# Fitting a nanobody to phosphocarrier protein HPr

This site on HPr from Planctomycetia poses a mixed chemical problem. Exposed leucine and methionine side chains lie among polar helix residues, with acidic and basic groups nearby. A binder has to cover the nonpolar surface without stranding polar groups away from water. All structures and binding outcomes here are computed, and none is measured.

Target sequence: MADVQQTQIVLVQNPNGLHIRPASLVATEAMRYESQITLELEGYKVDAKAALQIMTLGARQGSTITVAASGVDAPQAVEKIAELIGAYYDSDDQTATQDQAS

Starting nanobody: QVQLQESGGGLVQAGGSLRLSCAASERISSDDVRGWFRQGPGKEREFAAAIDGAKGRPYYADSVKGRFTISRDNDKNTVYLQMNSLKPDDTAVYYCAAEIPKRGASPGSYRFNIYWGQGTQVTVSS

Predicted structure:
């Protein structure tokens, strides 16, 4: 199959970056698509369906992520995953993890 | 059915060191991410360290950076966590984790599962 790769660049909005909670949300949504989906930061590429891989990307608030997908549903996948990364706000910003300096 | 077994936990005085090991019961691809999480008394399980499968790049939580070192031996399916300059706040059950792809029902689908070890207790006394 000819791979028509779709890409989108998005800015991480989470104050604590793509830690395990947002990483899990992204991975869960990515698994709904048949496309291969990758996230790239500064030359490091990870599989968007793998929560631990996403976390090892080391993204912080303000990091620029390239979302790329190839496959039958690639346009929809790229759009949705970039939306989650760009619009996600840590829903537990009042928790103990939000009270820590780092 | 991958099973992970931690070893090396125990009681240590503050300032001391411990080395944790996590061996897998079956082959795990060198490309798969493996790491360590910990859960202290009354706390949620938190990330401590992980090693990128593809490039072997380590990644650490800020609370352990500079004191802990993650490493792996791909031939033995084992990851290690060297813990130096231990503090009472490092007291926790340490869990090994591996993230392994699992093929789905159709050719275009797959998912990743996270496998957890049983945990090993680390207690740091003052």
């Amino acid at each position: 199959m000819a791979d028509v790769q779709q890409t989108q660049i998005v800015l991480v909005q989470n104050p604590n970056g793509l830690h395990i909670r947002p990483a899990s949300l992204v991975a869960t949504e990515a698994m709904r698509y048949e496309s291969q989906i990758t996230l790239e930061l500064e030359g490091y590429k990870v599989d968007a369906k793998a929560a631990l891989q996403i976390m090892t990307l080391g993204a912080r608030q303000g990091s620029t992520i390239t979302v790329a997908a190839s496959g039958v549903d690639a346009p929809q996948a790229v759009e949705k995953i970039a939306e989650l990364i760009g619009a996600y706000y840590d829903s537990d910003d009042q928790t103990a993890t939000q009270d820590q300096a780092s | 059915q991958v099973q992970l077994q931690e070893s090396g936990g125990g009681l240590v005085q503050a300032g001391g060191s411990l080395r944790l090991s996590c061996a897998a019961s079956e082959r795990i691809s060198s490309d798969d991410v493996r790491g360590w999480f910990r859960q202290g008394p009354g706390k949620e399980r938190e990330f401590a360290a992980a090693i990128d499968g593809a490039k072997g790049r380590p990644y650490y939580a800020d609370s352990v950076k500079g004191r802990f070192t993650i490493s792996r031996d791909n031939d033995k399916n084992t990851v290690y966590l060297q813990m130096n300059s231990l503090k009472p706040d490092d007291t926790a059950v340490y869990y090994c984790a591996a993230e392994i792809p699992k093929r789905g029902a159709s050719p275009g689908s797959y998912r990743f599962n996270i496998y957890w070890g049983q945990g090993t207790q680390v207690t740091v006394s003052s």

Numbering is sequential along each chain, not an antibody scheme. Initially, binder framework residues F37 and F47 cover target M55, with F37 also reaching target L52. Binder E44 and D62 form salt bridges with target R21 and R60, respectively. Each variant is built from the baseline, the best design so far.

## 1. V33F

Predicted engagement of the target by the V33F variant intensifies. The CDR1 valine only grazes target L52, Q53 and T56, whereas phenylalanine rests against them, probably filling space that valine cannot reach. Hydrogen bonds also appear from binder E44 to target H19 and from binder E99 to target Q53. V33F enters the baseline.

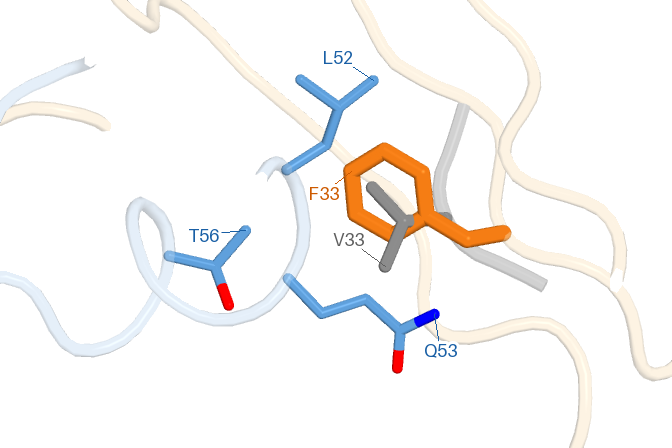
V33F beside target L52, Q53 and T56, with the old side chain gray, the new one orange and target residues blue. Here and below, any dashes link polar atoms that lie close in one sampled model; only those that persist from model to model count as bonds in the text.

## 2. E99D, S106G

Benchmarked against the baseline, the E99D/S106G variant ranks far lower for predicted binding. In CDR3, E99 hydrogen-bonds to the backbone of target A51, L52 and Q53, while S106 merely brushes target E34. The variant cannot be placed reliably. Aspartate may be too short to reach that backbone, though glycine could also loosen the loop. Neither mutation is kept.

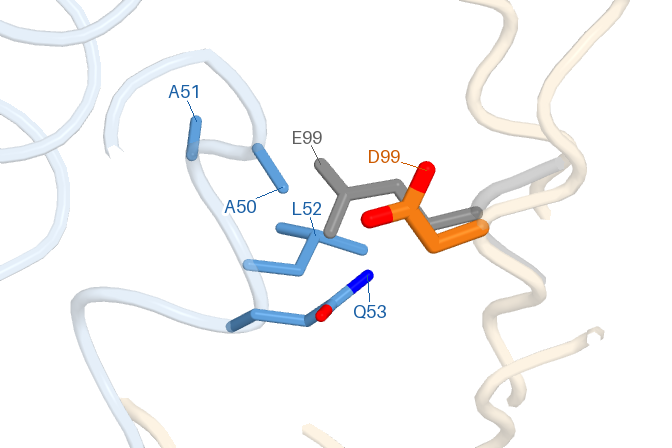
E99D laid onto the earlier pose, beside target A50, A51, L52 and Q53.

## 3. Y59F, S109G, F112H, I114L

With Y59F, S109G, F112H and I114L, the nanobody is predicted to bind more readily. In CDR2, F59 keeps tyrosine's contacts with target Y44 and T56. In CDR3, H112 stays against target K49 and A50 and adds a hydrogen bond to D47, which phenylalanine's ring cannot make. Binder L114 eases away from target L52, and position 109 has no lasting contact before or after.

The pose shifts, bringing binder P107 against target R32 and Y33, and the hydrogen bonds gained with V33F disappear. Histidine plausibly contributes, but no mutation is isolated. All four carry forward.

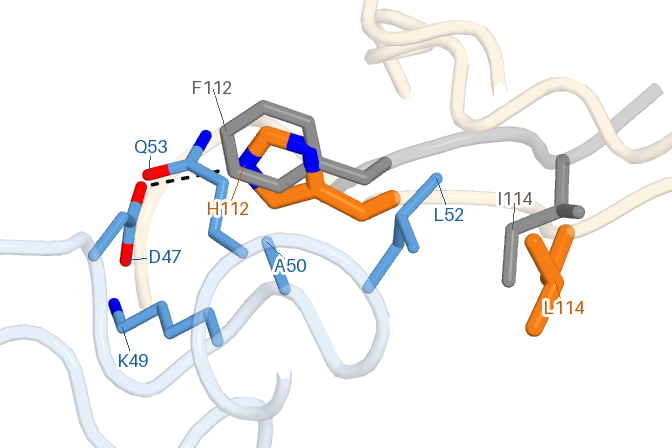
F112H and I114L near target D47, K49, A50 and L52.

## 4. G108T

Note on G108T: it weakens predicted affinity. The CDR3 glycine skims target Y33, E34 and K49. Threonine contacts target M31, R32 and Y33 and hydrogen-bonds to the M31 backbone, but binder P107 loses its hold on target R32 and Y33. The new contacts apparently do not repay that loss, and G108 stays.

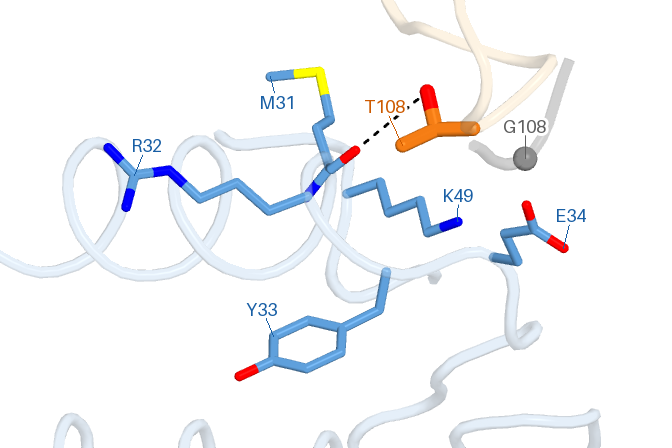
G108T near target M31, R32 and Y33.

## 5. F33W

In this model, F33W appears to leave the binder about as good at binding as before. Tryptophan keeps target Q53 and T56 but gives up L52, which binder A50 now contacts. The larger ring seems to redistribute packing without improving it. The baseline retains F33.

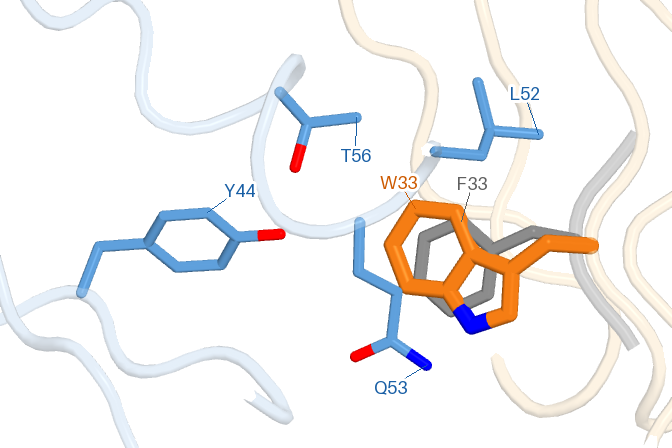
F33W beside target Y44, L52, Q53 and T56.

## 6. R34Y, P101K

Together, R34Y and P101K make predicted binding stronger. CDR1 position 34 only brushes target L52 with either side chain, and CDR3 position 101 has no persistent target contact. Binder F47 loses contact with target T56. These contacts do not explain the gain. Both mutations join the baseline.

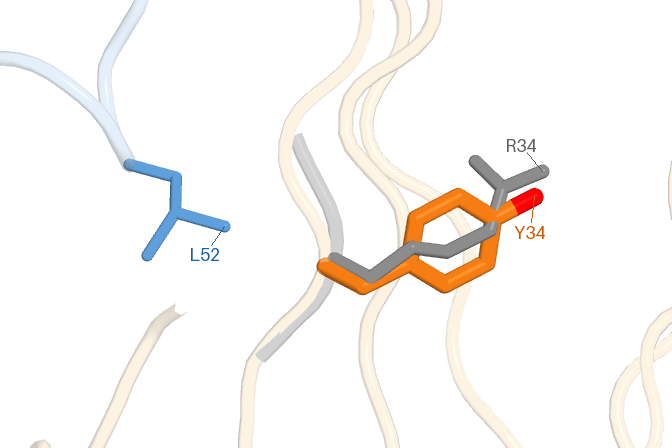
R34Y near target L52.

## 7. F33Y, R57M, P107D, H112L

Modelled engagement by the F33Y/R57M/P107D/H112L variant wanes sharply, and no dependable pose emerges. Binder L112 cannot keep the hydrogen bond to target D47, and D107 puts an acid where proline meets target E34. F33Y adds a hydroxyl to a packed ring, while R57M alters a CDR2 residue that scarcely reaches target Y44. Any of these could contribute, and all are discarded.

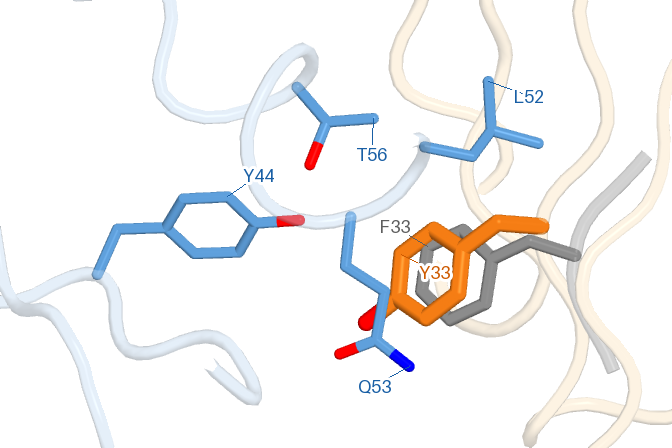
F33Y beside target Y44, L52, Q53 and T56.

## 8. H112D

Against the baseline, the H112D variant ranks far lower for computed binding. It has no trustworthy pose, but the chemistry suggests a cause: a hydrogen-bond partner of target D47 becomes a carboxylate likely to repel it. Nearby target K49 apparently cannot compensate. H112 stays.

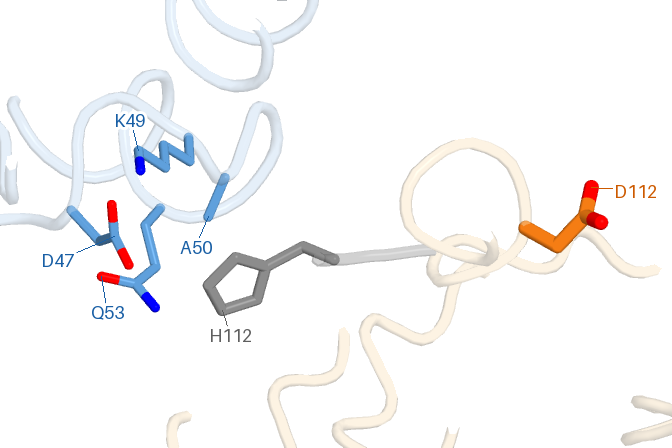
H112D laid onto the earlier pose, near target D47, K49 and A50.

## 9. Y34S, F59E

Carrying Y34S and F59E, the nanobody is expected to bind much less readily. Binder position 34 still just grazes target L52. E59 keeps target T56, reaches G58 and forms a salt bridge with R60, but leaves Y44. Binder F47 also loses target L52, and binder W116 loses target I20. The charge pair seems a poor trade for this packing, although Y34S may share responsibility. Neither is kept.

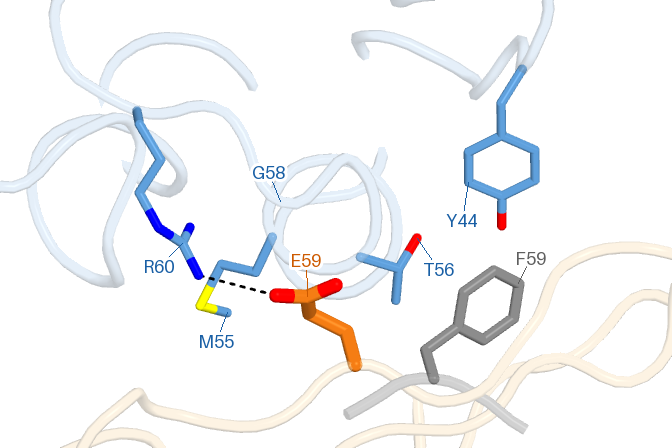
F59E among target Y44, T56, G58 and R60.

## 10. F33S

Note on F33S: it greatly weakens modelled affinity. Serine retains target L52 but not Q53 or T56. Binder F47 separates from target L52, and binder F59 from target Y44. The ring at position 33 therefore seems to support neighbouring contacts as well as its own, and it remains.

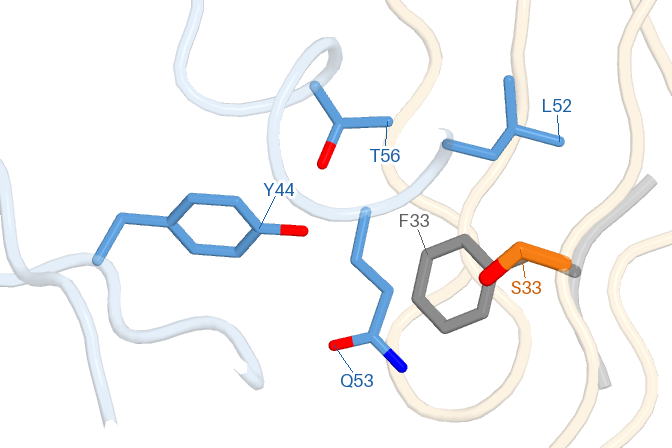
F33S beside target L52, Q53 and T56.

## 11. F59V

In this model, F59V leaves the binder far worse at binding. Valine touches target T56 but misses Y44, while binder F47 moves from target L52 to T56. Binder L114 picks up target L52 without rescuing the variant. This single mutation suggests that phenylalanine's reach toward target Y44 matters. F59 stays.

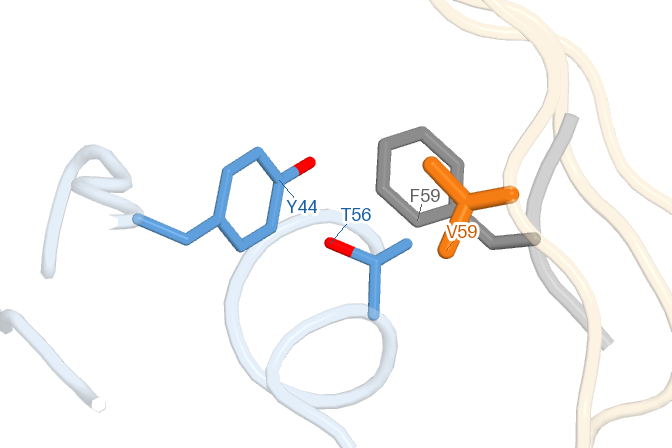
F59V near target Y44 and T56.

## 12. A50L, F59Y

A50L with F59Y makes predicted binding weaker. In CDR2, L50 presses against target L52 and T56, which alanine hardly reaches. However, binder Y59 loses target Y44, and binder F47 and W116 lose target L52 and I20, respectively. Added bulk may displace existing packing, but the mutations' effects cannot be separated. The baseline stands.

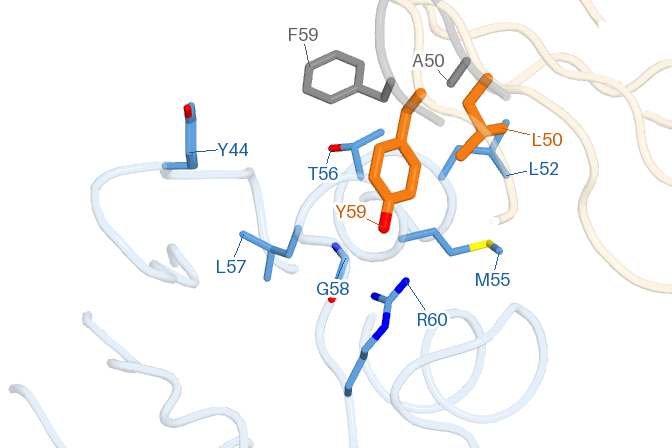
F59Y and A50L near target Y44, L52 and T56.

## 13. F33L, Y110F

Computed engagement by the F33L/Y110F variant wanes. Binder L33 holds target L52 and Q53 but not T56. In CDR3, Y110 lies against target D47 and K49 and hydrogen-bonds to D47; F110, lacking the hydroxyl, only skims target M31. Either loss could explain the decline, and neither mutation is retained.

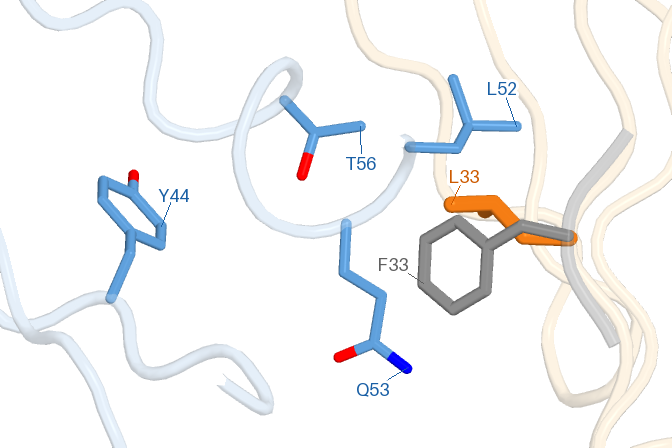
F33L beside target L52, Q53 and T56.

## 14. F59G

Compared with the baseline, the F59G variant ranks far lower for predicted binding. Glycine has no side chain to lay against target Y44 and T56 and makes no stable contact. Binder F33 also loses target T56, though binder F47 gains it. The ring again appears important and is kept.

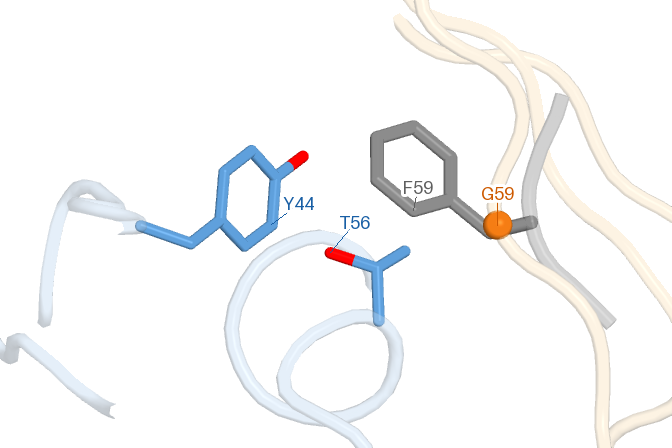
F59G near target Y44 and T56.

## 15. G35N, F59W, H112N, L114P

With G35N, F59W, H112N and L114P, the nanobody is predicted to bind far less readily and has no credible pose. Binder G35, in CDR1, and L114 ordinarily sit at the fringe of target L52; asparagine may crowd the former position, and proline may distort CDR3. W59 enlarges the ring facing target Y44, and N112 replaces a partner of target D47. The cause is unresolved, and all four are dropped.

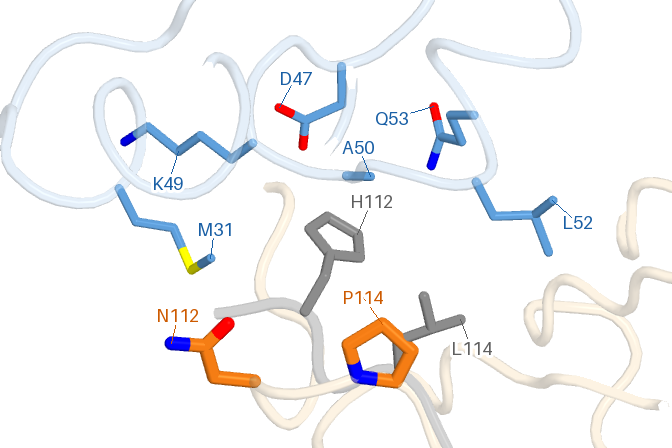
H112N and L114P laid onto the earlier pose, near target D47, K49, A50 and L52.

## 16. Y34E, F59L, P107R, G108A

Note on Y34E/F59L/P107R/G108A: it greatly weakens predicted affinity. Binder position 34 loses its faint touch on target L52, and L59 keeps target Y44 but not T56. Binder R107 hydrogen-bonds to the backbone of target R32 but gives up target Y33, while A108 meets target K49. The salt bridge from binder D62 to target R60 disappears, as does some framework packing on target I20 and L52. The losses seem to outweigh the gains, with no single mutation identifiable as the cause. None is kept.

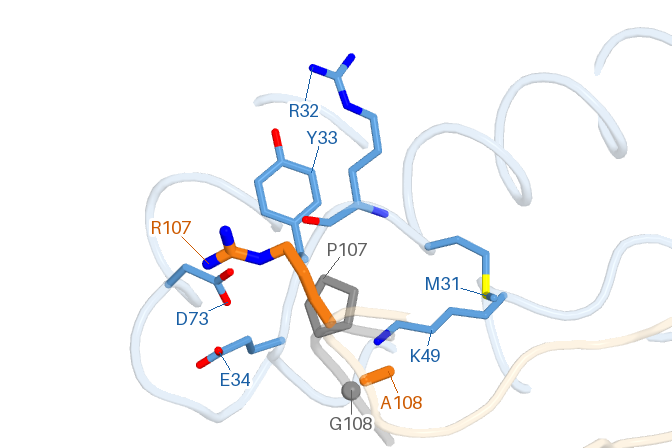
P107R and G108A near target R32, Y33, E34 and K49.

## The resulting design

The best design is variant 6, combining V33F, R34Y, Y59F, P101K, S109G, F112H and I114L. Its predicted binding is far better than the starting nanobody's, and its interface is modelled with confidence.

Final sequence: QVQLQESGGGLVQAGGSLRLSCAASERISSDDFYGWFRQGPGKEREFAAAIDGAKGRPFYADSVKGRFTISRDNDKNTVYLQMNSLKPDDTAVYYCAAEIKKRGASPGGYRHNLYWGQGTQVTVSS

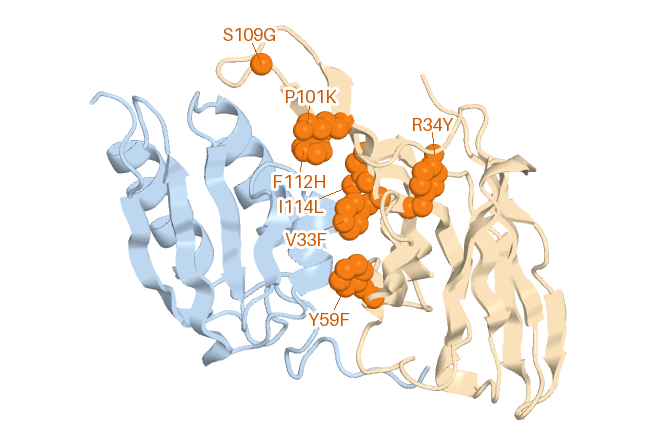
The final complex, with the target pale blue, the binder pale orange and side chains that differ from the start as orange spheres.

## What this target wants

The predictions favor aromatic coverage around target L52 and T56. Binder position 33 suits phenylalanine, with tryptophan about equal. Position 59 suits a phenylalanine spanning target Y44 and T56. Framework F37, F47 and W116 cover target I20, L52 and M55 between them, while binder E44 and D62 supply salt bridges, though these positions go untested.

In CDR3, the predictions favor precisely placed polar groups: E99 against the backbone of target A51 to Q53, and Y110 and H112 hydrogen-bonding to target D47. Support for E99 and Y110 comes from paired mutations. Glycine at binder position 108 appears to let P107 settle against target R32 to E34.

The predictions disfavor small side chains at binder positions 33 and 59, an acid at 112, and new contacts bought at the expense of existing packing.